# Mutating an antibody Fv against a DUF3024 protein

The target is a DUF3024 domain-containing protein from Actinomycetes: MAAVSTPEIHVRRIASYCAGRVPNHLRDQVQVVHNVRGSAVTIIETRPPWDGSDGEWTRRPIAQLRYDRRRWRLWWPDRRNRWHAVDAPAAHSPDPLLEILDDPTRAPFW

The starting binder is an antibody Fv: VH: EVQLVESGGGLVQPGGSLRLSCAASGYRIVAFNIHWVRQAPGKGLEWVGMIDALKGITRFNPNFKDRFTISADTSKNTAYLQMNSLRAEDTAVYYCATLLAEPYDSHYWGQGTLVTVSS VL: DIQMTQSPSSLSASVGDRVTITCKSSQSLYDKEFGINLLAWYQQKPGKAPKLLIYWGDNLDSGVPSRFSGSGSGTDFTLTISSLQPEDFATYYCQQTLSETVTFGQGTKVEIK

This is the structural model for those sequences.
């Protein structure tokens, strides 16, 4: 079966969301990036050593958007990094799902 | 190892002001929400408010009206609680904490700092 | 604003007893989209900061003894201590984080009989 390609415009929207998450002056303390693998886009938080020392940035998965049959669905990692589907309608674009991520009261993401 | 350390408590007269500090180590406050929780002597826990230092958003318990403000200095990795127009009923131990809504091991509490409002 | 009501306010029990504390919220704490309840249980001993026991209604925090358990969903939650130990005499609080504000229950003091 041929791999289902993710729409480039949608991946750019996810990338723009990630880039806009952190104000410029705080990017030396935390960044949000994305990783595309197949039909999935993973949103990842990265942080340098807390004390400002040189060292490897940690990577913590925040959420994953999965594209299937022209629809996006949202997945979240529990505290043991097992993926669970968010029980929300599949969306034609990332925006409804990114709104779920951006709700400051929603516990399992940030 | 993550630590939260409160300071700035003490004795103050009614109508006075105090600023409490919550200094974090092992943990950048920009990555998590910092909450203030207080406990009057012999009483239960009362949420005061929180700051999301990344987004610059604060939330408050409505009981405190406009007397208290919360801020953060991300370069000093420190959150602050500014308390104005203090009253006797504000006498309490004030904790800073990370709370349930945080991922991973984000359930840290400071030791608390005592504020006594008395004439 | 979500009100949290604990029962009882205090109780006396002996070592070895099964202890049940209830917490009721004025609205559902269940998040349907994630399948979790936004409720925690804390233990507090005199002169100490609270310590997390249970998160998301029924998940035991790391290092907490298995005699502690949480149950319930929506508006009605229970903390159970299956066999009370001397170190369990403390005050217990439930906490919600579903709304824009955080609220705690008023606390339940567990005393030795």
């Amino acid at each position: 079966m041929a791999a289902v390609s993710t729409p480039e415009i949608h991946v750019r929207r996810i990338a723009s969301y990630c880039a806009g998450r952190v104000p410029n002056h705080l990017r030396d303390q935390v960044q949000v990036v994305h990783n595309v693998r197949g039909s999935a886009v993973t949103i990842i938080e990265t942080r340098p050593p807390w004390d400002g020392s040189d060292g490897e940035w940690t990577r913590r998965p925040i959420a994953q958007l999965r594209y299937d049959r022209r629809r996006w669905r949202l997945w979240w990692p529990d505290r043991r990094n097992r993926w669970h589907a968010v029980d929300a309608p599949a969306a034609h674009s990332p925006d409804p799902l990114l709104e779920i991520l951006d709700d400051p009261t929603r516990a399992p993401f940030w | 190892e993550v630590q939260l350390v409160e300071s700035g408590g003490g004795l103050v007269q009614p109508g006075g002001s105090l600023r409490l500090s919550c200094a974090a180590s092992g943990y950048r406050i920009v990555a998590f929400n910092i909450h203030w929780v207080r406990q009057a002597p012999g009483k239960g826990l009362e949420w005061v408010g929180m700051i999301d230092a990344l987004k610059g958003i604060t939330r408050f318990n409505p009981n405190f009206k406009d007397r208290f403000t919360i801020s953060a200095d991300t370069s000093k990795n420190t959150a602050y609680l500014q308390m104005n127009s203090l009253r006797a009923e504000d006498t309490a131990v004030y904790y800073c904490a990370t709370l349930l809504a945080e991922p991973y091991d984000s359930h840290y509490w400071g030791q608390g700092t005592l504020v006594t409002v008395s004439s | 604003d979500i009100q949290m009501t604990q029962s009882p306010s205090s109780l006396s029990a002996s070592v070895g007893d099964r202890v049940t504390i209830t917490c009721k919220s004025s609205q559902s704490l269940y998040d349907k989209e994630f399948g979790i309840n936004l409720l925690a249980w804390y233990q507090q001993k005199p002169g100490k900061a609270p310590k997390l026991l249970i998160y998301w209604g029924d998940n035991l925090d790391s290092g907490v003894p298995s005699r502690f358990s949480g149950s319930g969903s929506g508006t009605d939650f229970t903390l159970t201590i299956s066999s009370l130990q001397p170190e369990d005499f403390a005050t217990y609080y439930c906490q919600q984080t579903l709304s824009e504000t955080v609220t705690f229950g008023q606390g339940t003091k567990v005393e030795i009989k």

The site mixes arginines (target R21, R47, R79 and R106) with hydrophobic patches. The heavy chain covers target V22, P23, L26, V30 and W50, while the light chain rests on target W76, V86, P108 and F109.

Binder residues are marked heavy or light and numbered sequentially along each chain, not by an antibody scheme. All structures and binding outcomes here are model predictions, so experiments might tell a different story.

## Trial 1: light E100Y

Q: Light E100, in CDR-L3, rests against target T105. What does a tyrosine do here?

A: By the model, binding is about as likely as before. The tyrosine finds no lasting partner, suggesting that the T105 contact matters little. The starting design remains the current lead.

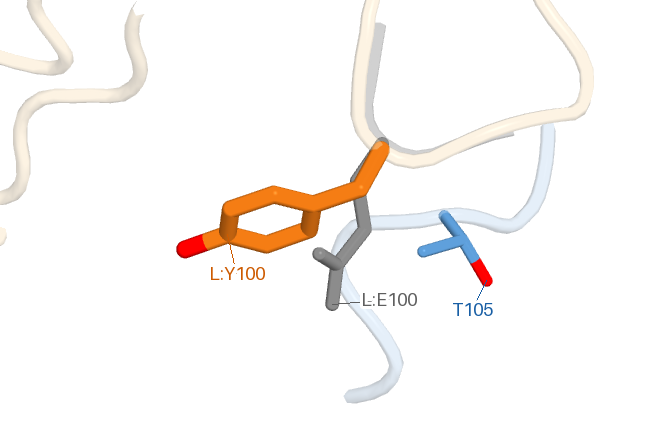
Light E100Y beside target T105, with the old side chain gray, the new one orange and target residues blue. Dashes in these pictures mark polar contacts in a single prediction; only those that persist from model to model count as bonds in the text.

## Trial 2: light K32N and L38D

Q: In CDR-L1, light K32 grazes target D87 and light L38 grazes target A107. What if they become asparagine and aspartate?

A: The model finds this variant less likely to bind, and it is dropped. The asparagine still brushes D87, while the aspartate makes no stable contact. Both mutations make the loop more negative, which may be unwelcome near D87.

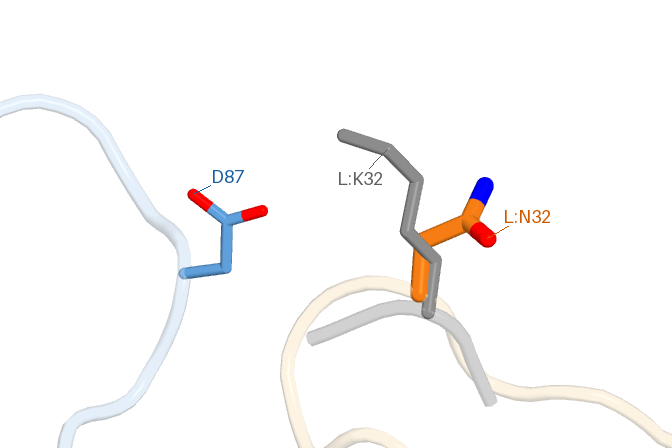
Light K32N beside target D87.

## Trial 3: heavy L54I and light Y55R

Q: Heavy L54, in CDR-H2, lies against target V22 and P23, and light Y55, in the framework, against target R79. How do isoleucine and arginine compare?

A: Binding is less likely by the model, so the current lead stays. The isoleucine only skims its patch, the arginine puts positive charge beside R79, and CDR-H3 loses backbone hydrogen bonds to R79. Looser packing or repulsion could be responsible.

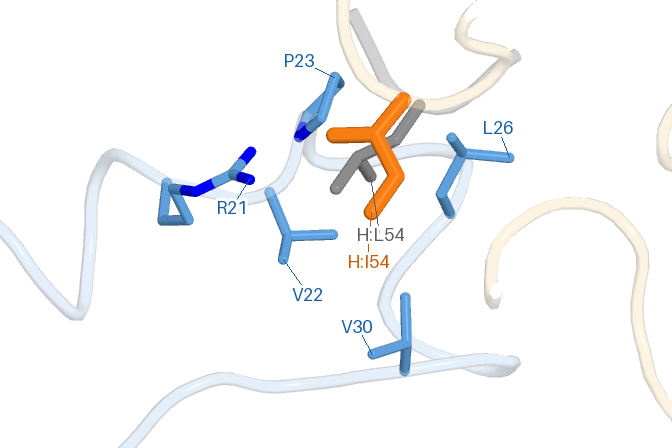
Heavy L54I with target R21, V22, P23, L26 and V30.

## Trial 4: light E33M and F34W

Q: In CDR-L1, light E33 touches target V86, bonds backbone to backbone with D87 and forms a salt bridge with R106. Light F34 nestles among target W76, V86, R106, P108 and F109. What follows from methionine and tryptophan?

A: The predicted chance of binding hardly moves, and neither is kept. Methionine gives up the salt bridge, tryptophan loses R106 and F109, and both reach target I100. Gains and losses may cancel.

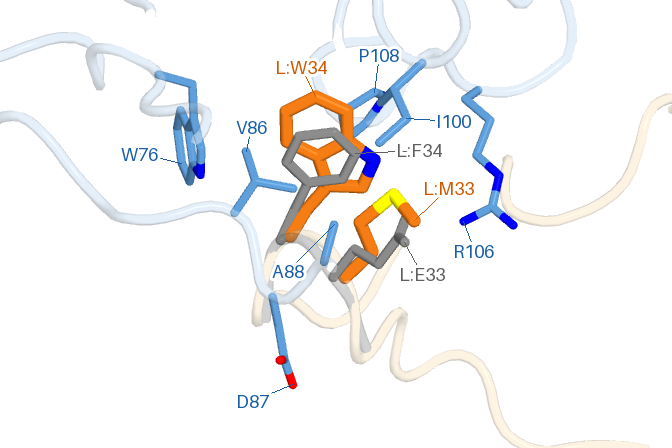
Light E33M and F34W with target W76, V86, D87, I100, R106 and P108.

## Trial 5: heavy E102S

Q: Heavy E102, in CDR-H3, hydrogen-bonds to target R79 through its backbone. What happens with serine?

A: The variant is about as likely to bind, by the model, and is set aside. Serine merely brushes R79, so that hydrogen bond appears dispensable.

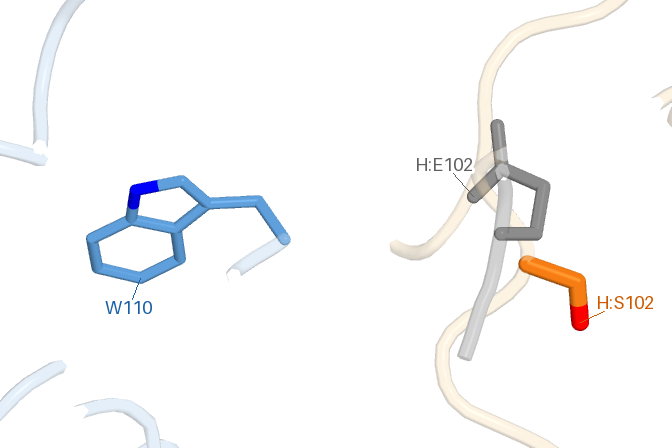
Heavy E102S with target W110.

## Trial 6: heavy F32D and L54F

Q: Heavy F32, in CDR-H1, has no consistent target contact, while heavy L54 meets target V22 and P23. How do aspartate and phenylalanine fare in their places?

A: By the model, the pair is less likely to bind, and the current lead stands. The new ring also reaches target R21, L26 and V30, but heavy R28, V30 and T74 lose contacts. Its bulk may displace them, though the aspartate could also unsettle CDR-H1.

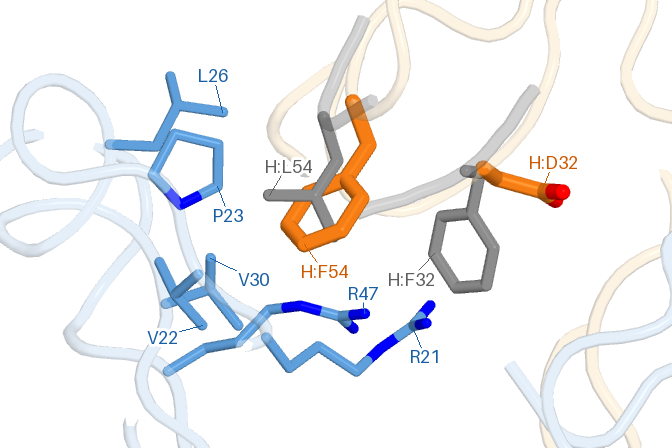
Heavy F32D and L54F with target R21, V22, P23, L26, V30 and R47.

## Trial 7: light E33Q

Q: Light E33 pairs its charge with target R106 and contacts target V86 and D87. What does neutral glutamine change?

A: This design is more likely to bind, by the model, and becomes the current lead. Glutamine keeps the V86 and D87 contacts, trades the salt bridge for a hydrogen bond and adds packing against target I100. A neutral amide may be easier to bury at this hydrophobic edge while still offering a polar partner, which methionine did not.

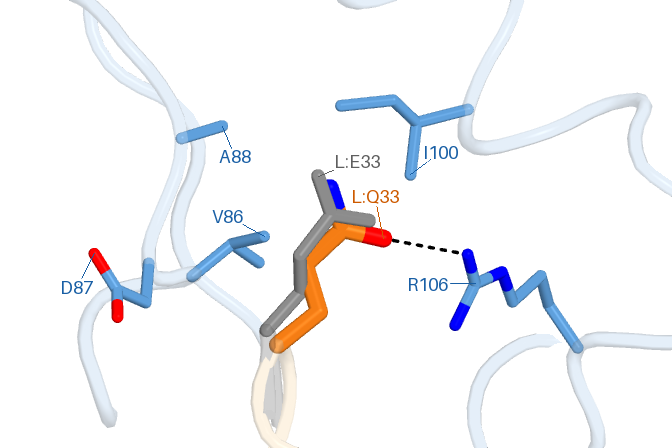
Light E33Q with target V86, D87, A88, I100 and R106.

## Trial 8: heavy A31V and K55R

Q: Heavy A31, in CDR-H1, touches target R47, and heavy K55, in CDR-H2, sits near the like charge of target R21. What do valine and arginine do?

A: The model makes binding more likely, and both mutations join the current lead. Valine adds contact with target V30. Arginine lies against R21 and makes a salt bridge and hydrogen bond with target D102, as lysine did in the starting design. Fuller packing may help, but neither mutation is tested alone.

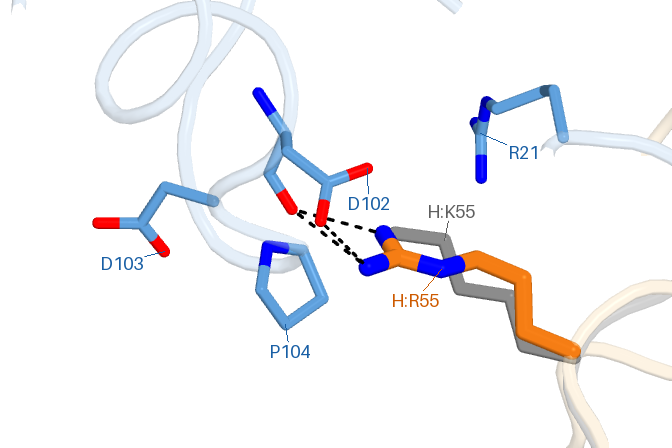
Heavy K55R with target R21, D102, D103 and P104.

## Trial 9: heavy R55L and R59E

Q: Heavy R55 engages target R21 and D102, while heavy R59, also in CDR-H2, skims target P104 and T105. What if they become leucine and glutamate?

A: Binding becomes far less likely by the model, and the pair is discarded. The variant cannot be placed reliably, so its contacts are unknown. Losing positive charge near target D102 and D103 is a plausible cause.

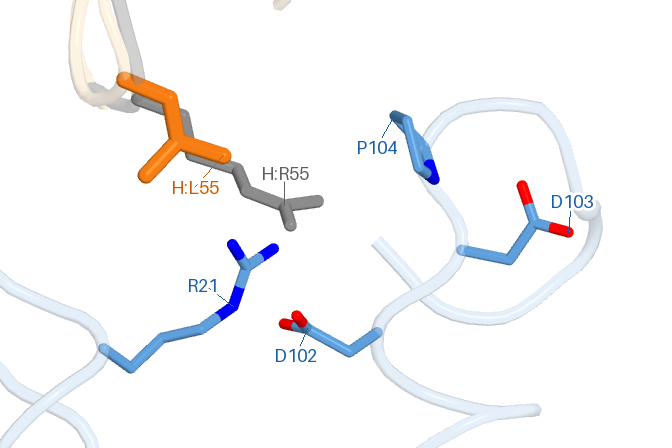
Heavy R55L, overlaid on the earlier design's pose, with target R21, D102, D103 and P104.

## Trial 10: heavy R55M and light I36W

Q: Heavy R55 contacts target R21 and D102, and light I36, in CDR-L1, leans on target W76. How do methionine and tryptophan compare?

A: The model rates the variant far less likely to bind, so neither is kept. No dependable binding geometry emerges. Methionine cannot make a salt bridge, and tryptophan may crowd W76.

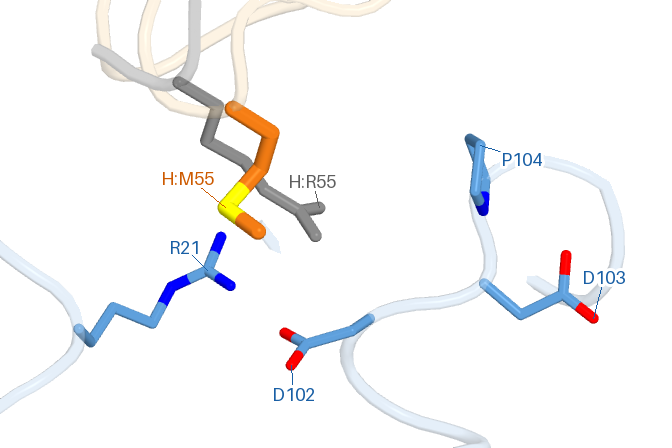
Heavy R55M with target R21, D102, D103 and P104.

## Trial 11: heavy L100M

Q: Heavy L100, in CDR-H3, just reaches target R79. What does flexible methionine do?

A: By the model, the likelihood of binding is essentially unchanged, and leucine stays. Methionine holds no persistent contact, suggesting that this position contributes little directly.

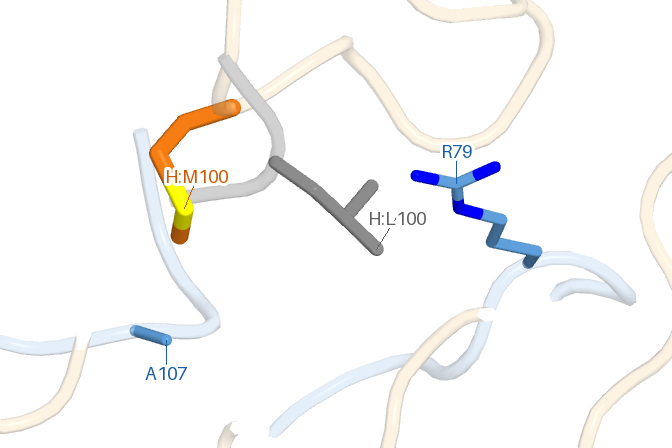
Heavy L100M with target R79 and A107.

## Trial 12: heavy R55D and light F34W

Q: Heavy R55 pairs with target D102, and light F34 fills the patch around target W76 and P108. What comes of aspartate and tryptophan?

A: This variant is far less likely to bind, by the model, and is dropped. Its position on the target is uncertain. Since light F34W was tolerated alongside light E33M, suspicion falls on the aspartate, which could repel D102.

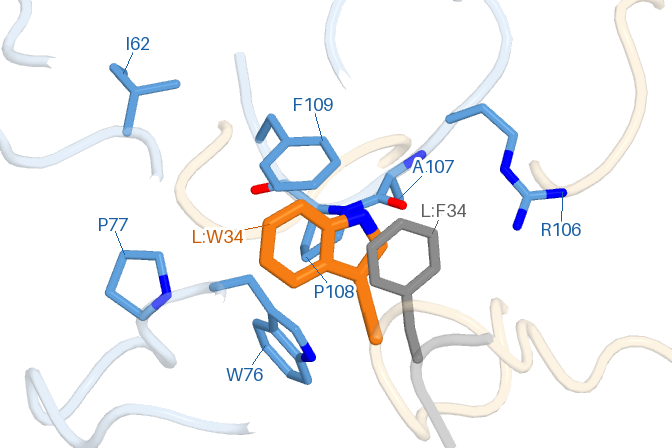
Light F34W, overlaid on the earlier design's pose, with target W76, P77, R106, P108 and F109.

## Trial 13: heavy F32R and light D31K

Q: Heavy F32 now grazes target R47, and light D31, in CDR-L1, forms a salt bridge with target R106. What happens with arginine and lysine?

A: The model finds the design more likely to bind, making it the current lead. The new arginine has no regular partner, while the lysine pairs with target D103. Target R106 now engages heavy N33 and D52, and heavy R55 lets go of target D102. The charge reversal may free R106 for the heavy chain, although the two mutations' effects cannot be separated.

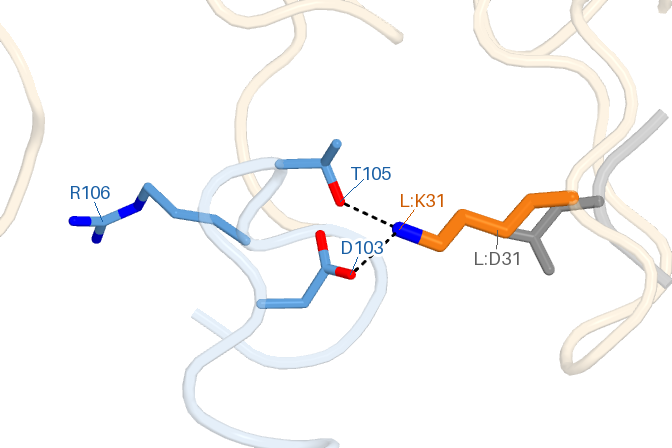
Light D31K with target D103, T105 and R106.

## Trial 14: heavy R28F

Q: Heavy R28, in CDR-H1, both hydrogen-bonds to and lies against target Q29 and W50. How does phenylalanine compare?

A: Binding is about equally likely by the model, so arginine stays. The ring covers target Q29, P48 and W50, perhaps offsetting the lost hydrogen bonds.

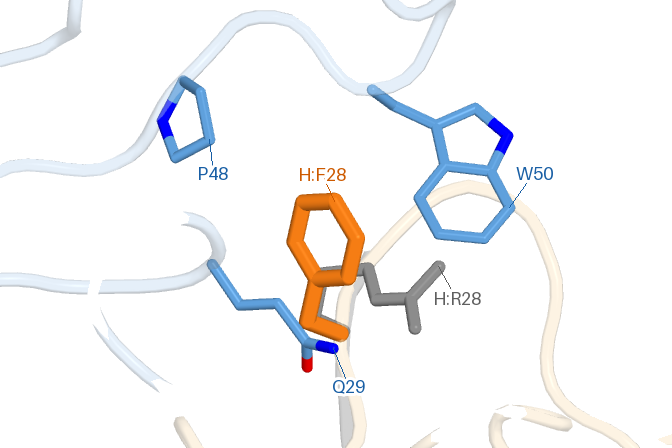
Heavy R28F with target Q29, P48 and W50.

## The final design

The best design, from trial 13, carries heavy A31V, F32R and K55R with light D31K and E33Q. By the model, it is far more likely to bind than the start, and its interface is predicted with confidence.

Its sequence is: VH: EVQLVESGGGLVQPGGSLRLSCAASGYRIVVRNIHWVRQAPGKGLEWVGMIDALRGITRFNPNFKDRFTISADTSKNTAYLQMNSLRAEDTAVYYCATLLAEPYDSHYWGQGTLVTVSS VL: DIQMTQSPSSLSASVGDRVTITCKSSQSLYKKQFGINLLAWYQQKPGKAPKLLIYWGDNLDSGVPSRFSGSGSGTDFTLTISSLQPEDFATYYCQQTLSETVTFGQGTKVEIK

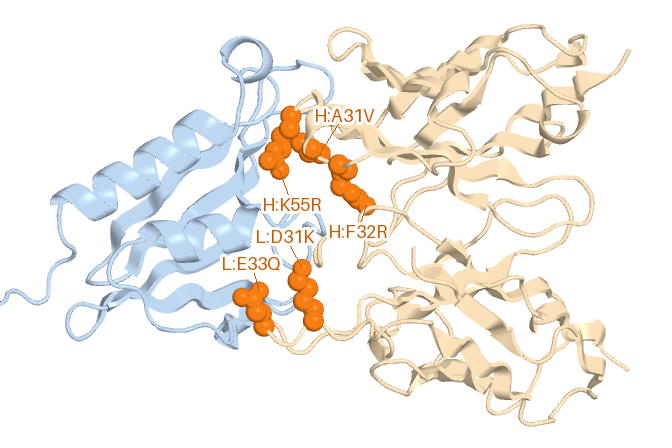
The final complex, with the target pale blue, the binder pale orange and the mutated side chains as orange spheres.

## What this target wants

The predictions favor hydrophobic anchors on both chains. Light F34, I36 and W56 gather around target W76, while heavy V30, V31 and L54 cover target V22, P23, L26 and V30. At heavy 28, either arginine or phenylalanine can cover target W50.

Around these anchors, the favored design meets target arginines with acids: heavy D52 with R106, heavy D105 with R47 and light D61 with R79. It has neutral glutamine at light 33, lysine at light 31 facing target D103, and arginine at heavy 32 and 55.

The predictions argue most strongly against hydrophobic or acidic residues at heavy 55, although its salt bridge is absent from the final design and cannot be the whole reason. They also discourage reshaping heavy L54, enlarging light I36, adding negative charge around light 32 and 38, and placing arginine against target R79. Each of these cautions rests on paired mutations.